A leucine one place from the end of the chain was the most distinctive residue of this site, a hydrophobic handle on a loop that three side chains of the starting binder touched. It belongs to the target, the phosphohistidine phosphatase SixA from a Micrarchaeota archaeon, and the binder was a 65-residue miniprotein. Nothing here was measured: every structure and every effect on binding is a prediction.

Target sequence: MEIYLVQHGEAKPEEEDTERPLSPRGMKETSDIAKKLSFVIQRIPNKIFHSPKLRARQTAEILAKSLNCKTGEIEGLKPLDDPSIIKDKLSSLDSSGTYFFVGHLPNLEKLSSLLLYGTSGKPFVAFRNSAPLCITHRDGTWKLKYYFLPELL

Starting binder sequence: QDLERFELRITLFGEKFNVKVAVTEKGELLLNIFDEYEDEDFALTGEQYEAVQEVAEKYVEKKEQ

Co-folded model of the target and the binder:
């Protein structure tokens, strides 16, 4: 199983729009990253999951357009959700599949640490808006494969 | 927005890693870690990532002195 953890794109502040949609920069940055990723990803993702937040749904929809796959809302990706919610759901997914999870901090930081270290309290990878972090289940363990960072492409 | 960027070659426990680093405005390190040959199937454990991250952090701290 290969999964991509994605912090939603830059969103408008609440005082500008209470629904906090993606900002123009967040939309453009997400689109640019999605296009570049589509040229290097080896498999069409089975699904792009997202939190119920508008900014996460919009990010997932932009990714799905470039990656030619479907989106769906899933429980466990809200900012303060317990990372074990998503971790436990991974066992019901296709073990040879590829999945995206579009969410928020600190949930994604804790989830990545839970998978890589077995505890959400360990130091974890720094997340960057719209950038997919790829982790893979290999040889009975979760391993970091690469981080698709626009600053380092 | 231009972030500080650099590359490191780190040897740990007889293994060589090529590390690309960007430093965020908040001072956090964004890391891409590759093996010596940059194999596309390369993946590292959480322990390997933590060890490489610690070396990269010490490098940045020395530059700030």
């Amino acid at each position: 199983m290969e999964i991509y953890l994605v912090q939603h794109g830059e969103a408008k502040p609440e005082e500008e729009d209470t629904e906090r949609p993606l900002s123009p920069r967040g939309m453009k940055e997400t689109s640019d990253i999605a296009k570049k990723l589509s040229f290097v990803i080896q498999r069409i993702p089975n699904k792009i999951f997202h939190s119920p937040k508008l900014r996460a749904r919009q990010t997932a929809e932009i990714l799905a357009k470039s990656l030619n796959c479907k989106t769906g809302e899933i429980e466990g990706l809200k900012p303060l959700d317990d990372p074990s919610i998503i971790k436990d759901k991974l066992s019901s997914l296709d073990s040879s599949g590829t999945y995206f999870f579009v969410g928020h901090l600190p949930n994604l930081e804790k989830l990545s640490s839970l998978l890589l270290y077995g505890t959400s309290g360990k130091p974890f990878v720094a997340f960057r808006n719209s950038a997919p972090l790829c982790i893979t289940h290999r040889d009975g363990t979760w391993k970091l494969k690469y981080y698709f960072l626009p600053e380092l492409l | 927005q231009d972030l500080e960027r650099f590359e490191l070659r780190i040897t740990l426990f007889g293994e060589k890693f090529n590390v690309k680093v960007a430093v965020t405005e908040k001072g956090e390190l964004l890391l891409n870690i590759f093996d010596e040959y940059e194999d596309e199937d390369f993946a590292l454990t959480g322990e390997q990532y933590e060890a490489v991250q610690e070396v990269a952090e010490k490098y940045v701290e020395k530059k700030e002195q």

That leucine, L152, ended a stretch of target strand and loop running from K143, along which much of the binder lay. Every edit was made in the binder, and each design was compared with the parent sequence, meaning the best one found up to that point.

The first design changed N to A at position 32, in the binder's third strand. The asparagine had hydrogen-bonded to the backbone of target Y147 and packed against L152. Computed binding was essentially unchanged, and the parent sequence stayed. Alanine only grazed target Y147, L149 and L152, so the hydrogen bond appeared to be dispensable.

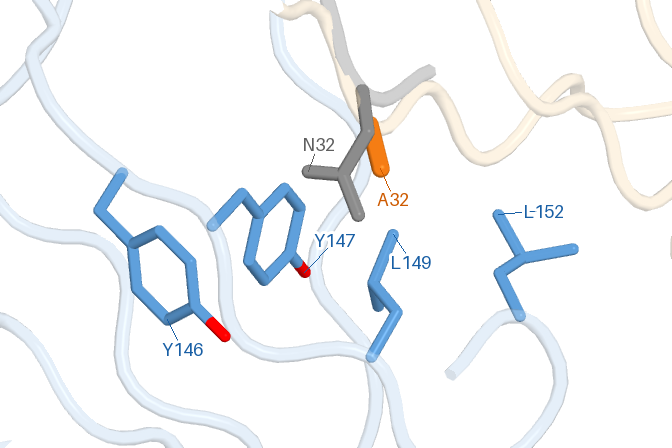
N to A at position 32 near target Y146, Y147, L149 and L152, with the old side chain gray, the new one orange and target residues blue. Throughout, dashed lines are the polar contacts of just the one model drawn; a bond that most other predictions lack is treated as absent in the text.

Next came R to E at position 5, in the first strand, where arginine lay against target E151 and hydrogen-bonded to its backbone. Predicted affinity fell sharply. The variant could not be placed on the target with confidence, plausibly because the edit set one negative charge beside another.

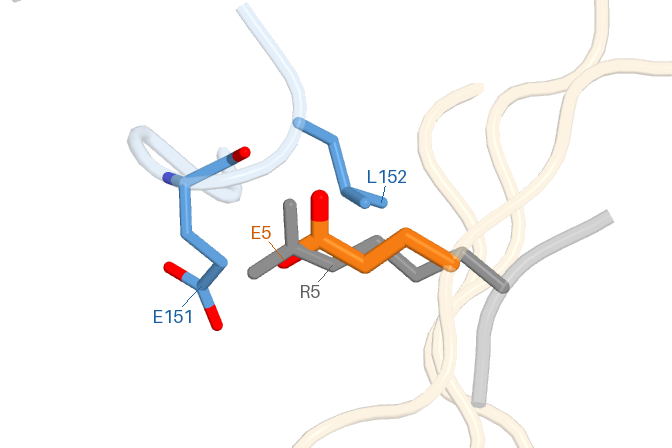
R to E at position 5, with target E151 and L152.

In a binder loop, E to M at position 40 replaced a glutamate that had only brushed target Q42 and K145. The calculation favored this design, and it became the parent sequence. Methionine packed on target Y146, while neighboring binder D41 gained a salt bridge to target K145. A greasy side chain probably suited the aromatic surface better than a carboxylate had.

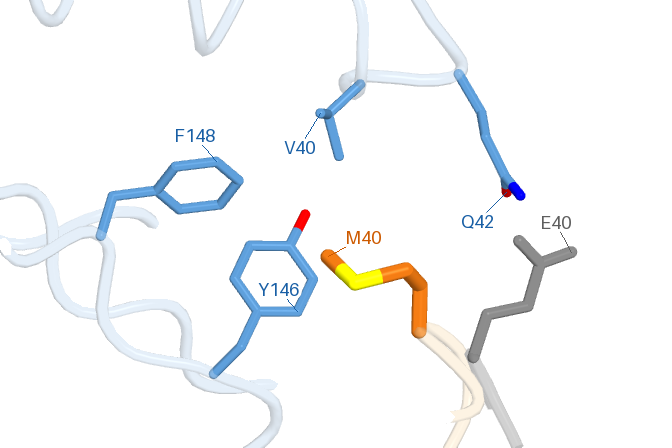
E to M at position 40, with target V40, Q42, Y146 and F148.

The following design carried L to A at position 30, a third-strand leucine resting on target A126 and L149. The predicted loss was large. No reliable binding arrangement emerged, suggesting that a methyl group was too small to fill the space between these two nonpolar residues.

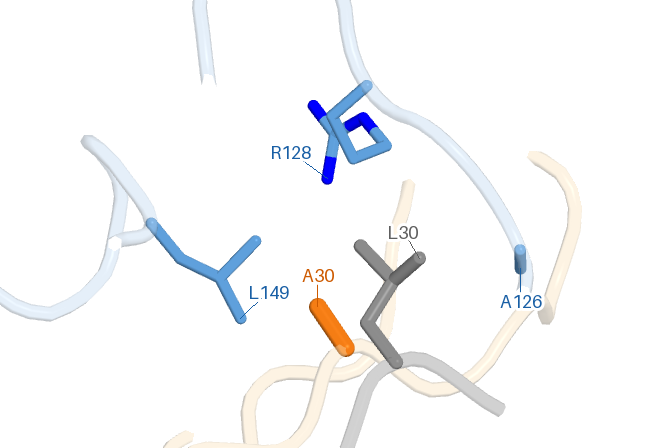
L to A at position 30, with target A126, R128 and L149.

Two edits were then combined, R to K at position 5 and A to D at position 43. The arginine had packed on target E151, and the loop alanine on target K143 and K145. Computed binding went down steeply, and the binder's placement became uncertain. Aspartate might seem a natural partner for lysines, but a charge pressed against their hydrocarbon stems can be costly. This design alone could not say which edit was responsible.

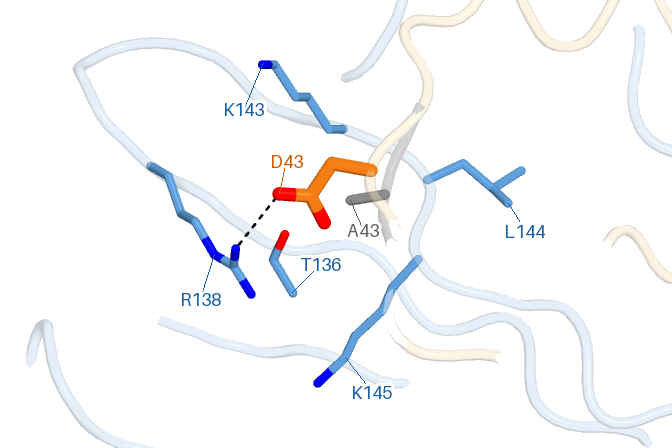
A to D at position 43, with target T136, R138, K143, L144 and K145.

Another pair was M to W at position 40 and L to Y at position 44. Methionine had touched target Y146, and leucine had packed on target L144, sharing a backbone-to-backbone hydrogen bond with it. The modelled interface improved, and both edits entered the parent sequence.

Tryptophan reached target F148 as well as Y146. Tyrosine kept the leucine's contacts and added packing on target K145 and a hydrogen bond to its backbone. Elsewhere, binder F34 met target Y146, binder R5 reached L152, and binder A43 traded K145 for R138. The larger rings probably covered more surface, though the credit could not be divided between them.

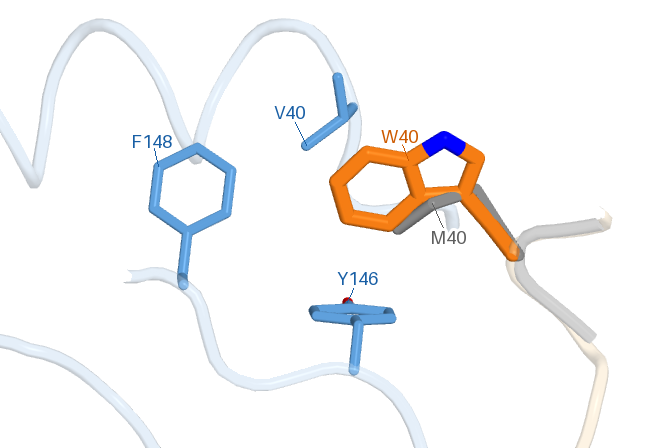
M to W at position 40, with target V40, Y146 and F148.

The same loop then received F to Y at position 42 and Y to K at position 44. Phenylalanine had made only glancing contact with target L144 and K145, whereas tyrosine had packed on both and hydrogen-bonded to their backbones. This design was strongly disfavored by the calculation, which found no dependable bound structure. Trading a ring for a positive charge beside target K145 was one possible cause, but the added hydroxyl at 42 could not be excluded.

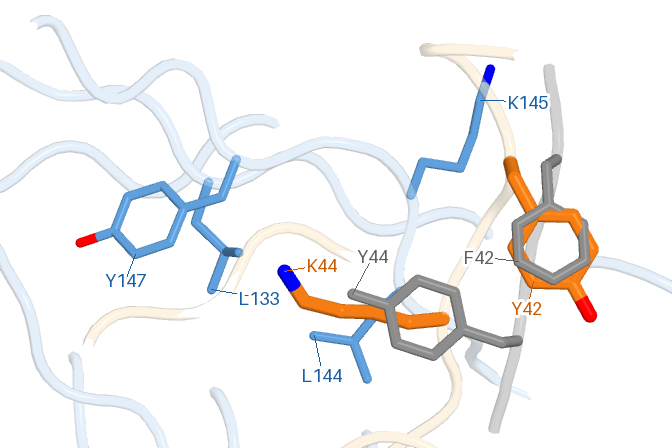
Y to K at position 44 and F to Y at position 42, overlaid on the parent's pose, with target L133, L144, K145 and Y147.

F to Y at position 34 added a hydroxyl to a third-strand ring that packed on target Y146. Predicted affinity fell. The tyrosine held no consistent contact with the target, binder W40 lost target F148, and binder A43 lost R138. The polar group may have unsettled the cluster of aromatic rings.

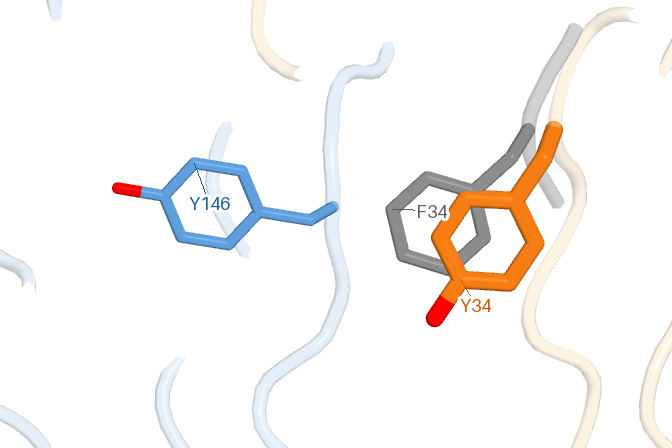
F to Y at position 34, with target Y146.

The next edit was N to M at position 32, where asparagine now packed on target Y147 and still bonded to its backbone. The calculation showed no clear preference, so asparagine remained. Methionine spread over target Y147, L149, L152 and L153, but binder L3 and R5 stopped packing on E151, and binder F34 left Y146. The gains and losses apparently cancelled.

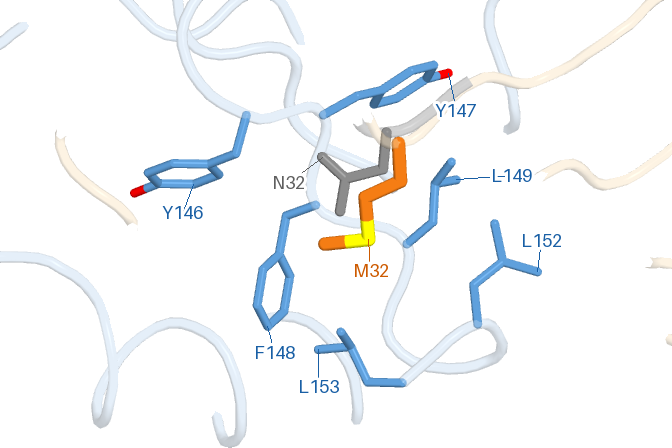
N to M at position 32, with target Y146, Y147, F148, L149, L152 and L153.

In the second strand, A to P at position 22 altered a residue that sat against target L152. The modelled interface deteriorated severely, leaving no trustworthy pose. Proline lacks an amide hydrogen and restricts the backbone, so it may have distorted the strand that supported this contact.

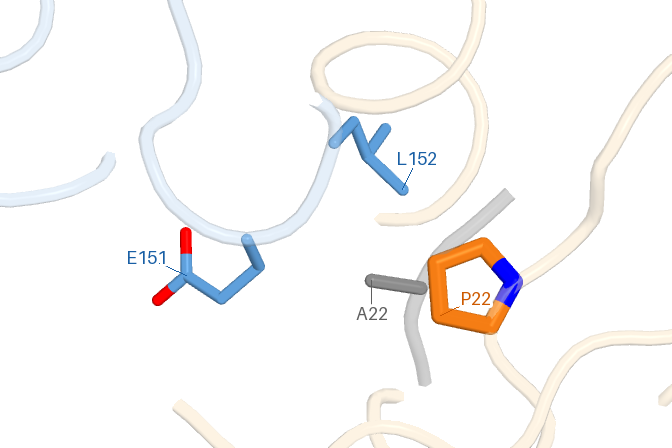
A to P at position 22, overlaid on the parent's pose, with target E151 and L152.

Its neighbor was edited next, V to W at position 21. The valine had scarcely touched target L152. Computed binding went down. Tryptophan made no more contact than valine, while binder A22 lost L152 and binder F34 lost Y146. Binder R5 switched its hydrogen bond from the backbone of target E151 to that of L153, and binder N32 gained one to the backbone of L152. The extra bulk seemed to shift the interface without adding packing of its own.

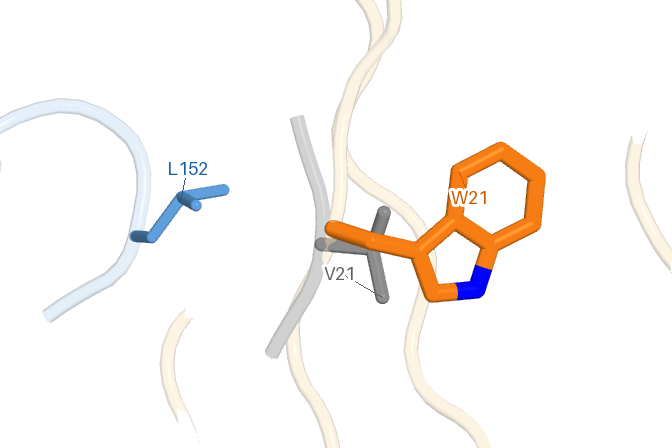
V to W at position 21, with target L152.

F to L at position 17 changed a second-strand residue with no persistent target contact. The result was a large predicted loss. Leucine likewise stayed off the target, but binder R5, F34 and A43 lost their packing on L152, Y146 and R138, respectively, while L3 picked up target R128 and A43 regained K145. Direct contacts did not explain the loss; the phenylalanine may have supported the binder's own fold.

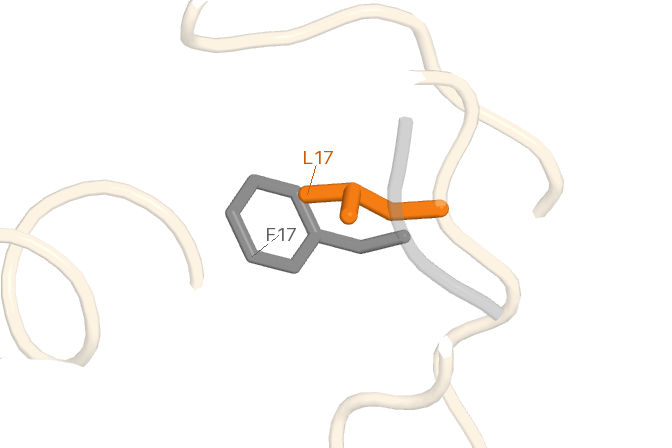
F to L at position 17, with no target residue close enough to be drawn.

One design joined K to H at position 20 with F to D at position 42. The second-strand lysine had packed on target L152, and the phenylalanine had skimmed target L144 and K145. Predicted affinity dropped a long way, and no convincing complex was obtained. Either losing the lysine's long stem or putting a charge in place of the loop's ring could have been responsible.

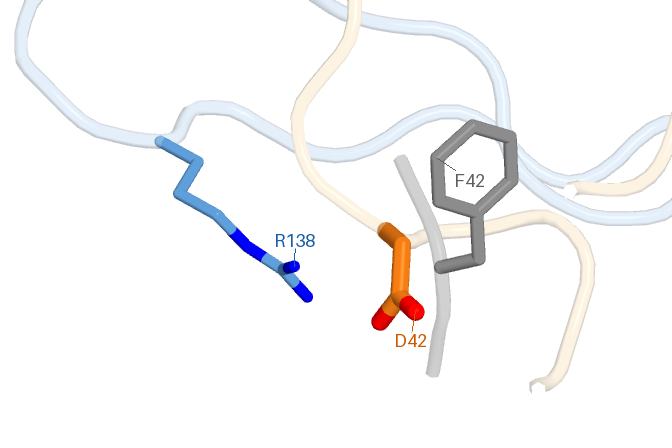
F to D at position 42, overlaid on the parent's pose, with target R138.

L to Y at position 31 was paired with E to S at position 50. The third-strand leucine had lightly brushed target Y147 and L149. The glutamate, in the binder's helix, had formed a hydrogen bond with target Y117 and a salt bridge with K122. Computed binding held about level, and neither edit was kept.

Tyrosine stayed as marginal as leucine, and serine kept the hydrogen bond without the salt bridge. Binder Y49 and Q53 lost their contacts with target F124, and packing on target E151 passed from binder R5 to A22. Unless the two edits offset each other, the salt bridge was worth little.

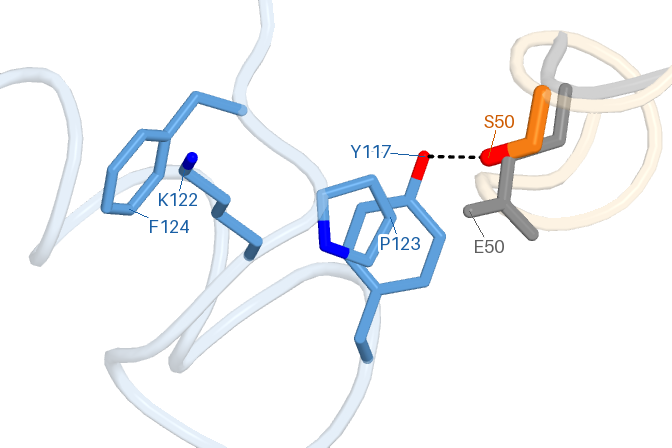
E to S at position 50, with target Y117, K122, P123 and F124.

E to K at position 50 then reversed the charge of that same glutamate, the partner of target Y117 and K122. This brought a predicted gain, and the lysine joined the parent sequence. It packed on target F124 despite lying near the like charge of K122, and binder E28 gained packing on target A126. Laying a long hydrocarbon stem on a ring was probably worth more than the polar contacts, for which water competes.

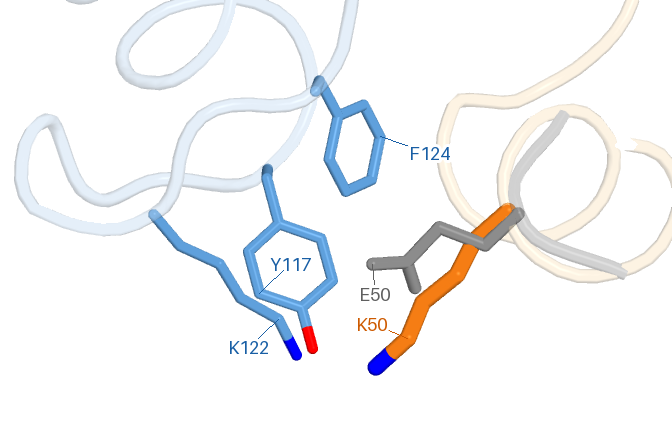
E to K at position 50, with target Y117, K122 and F124.

R to K at position 5 was now tried alone. Arginine had packed on target E151 and L152 and hydrogen-bonded to the E151 backbone. Predicted affinity hardly moved, and arginine was retained. Lysine reproduced all these contacts, suggesting that either long, positive side chain would serve. This also pointed to A to D at position 43 as the likelier cause of the earlier paired loss, although the parent sequence had changed since then.

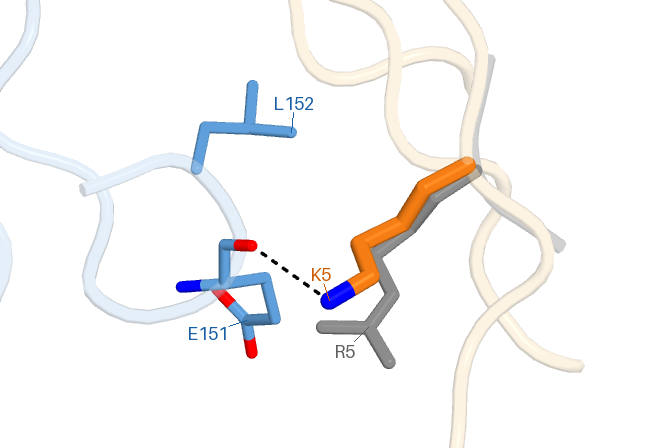
R to K at position 5, with target E151 and L152.

In the helix, E to I at position 47 replaced a glutamate at the very edge of target Y117. The calculation disfavored it. Isoleucine made equally faint contact, and the only gain was a hydrogen bond from binder Y44 to the backbone of target K145. The contacts did not account for the result, though a beta-branched, nonpolar residue can be a poor fit near the start of a helix.

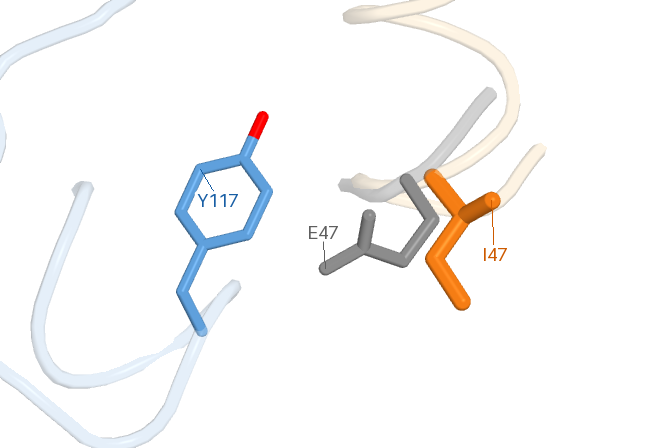
E to I at position 47, with target Y117.

N to F at position 32 put a ring where asparagine had packed on target Y147 and bonded to its backbone. Computed binding went down drastically, with no well-defined pose. Since small alanine and flexible methionine had both been tolerated, the rigid ring was probably too bulky for this space.

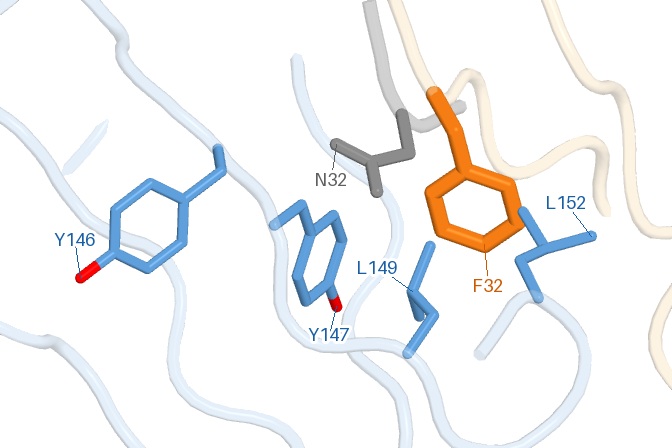
N to F at position 32, overlaid on the parent's pose, with target Y146, Y147, L149 and L152.

The best design overall differed from the start by E to W at position 40, reached through methionine, L to Y at position 44 and E to K at position 50. It was strongly favored over the starting binder by the calculation, and its interface was modelled with confidence.

Final binder sequence: QDLERFELRITLFGEKFNVKVAVTEKGELLLNIFDEYEDWDFAYTGEQYKAVQEVAEKYVEKKEQ

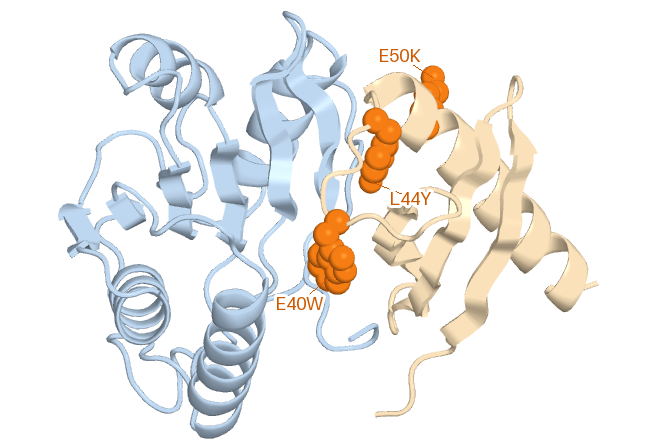
The whole final complex, with the target pale blue, the binder pale orange and the side chains that differ from the start as orange spheres.

For this target, the predictions favored covering its aromatic and aliphatic surfaces while leaving the binder's framework intact. Target Y146 and F148 were best served by a large nonpolar residue at binder position 40, supported by phenylalanine at 34. Target L144 and K145 accepted tyrosine at 44, introduced together with W40, and target A126 and L149 called for leucine's bulk at 30. Target F124 suited the long stem of lysine at 50, alongside binder Y49. At target E151 and L152, the predictions favored arginine or lysine at 5 and a small residue at 22, while position 32 tolerated small or flexible side chains.

The predictions argued against an acid at binder position 5 and probably at 43, alanine at 30, a ring at 32, a hydroxyl at 34 and proline at 22. They also warned against assuming that residues with little or no target contact were free to change, since edits to binder F17, V21 and E47 all lowered computed binding.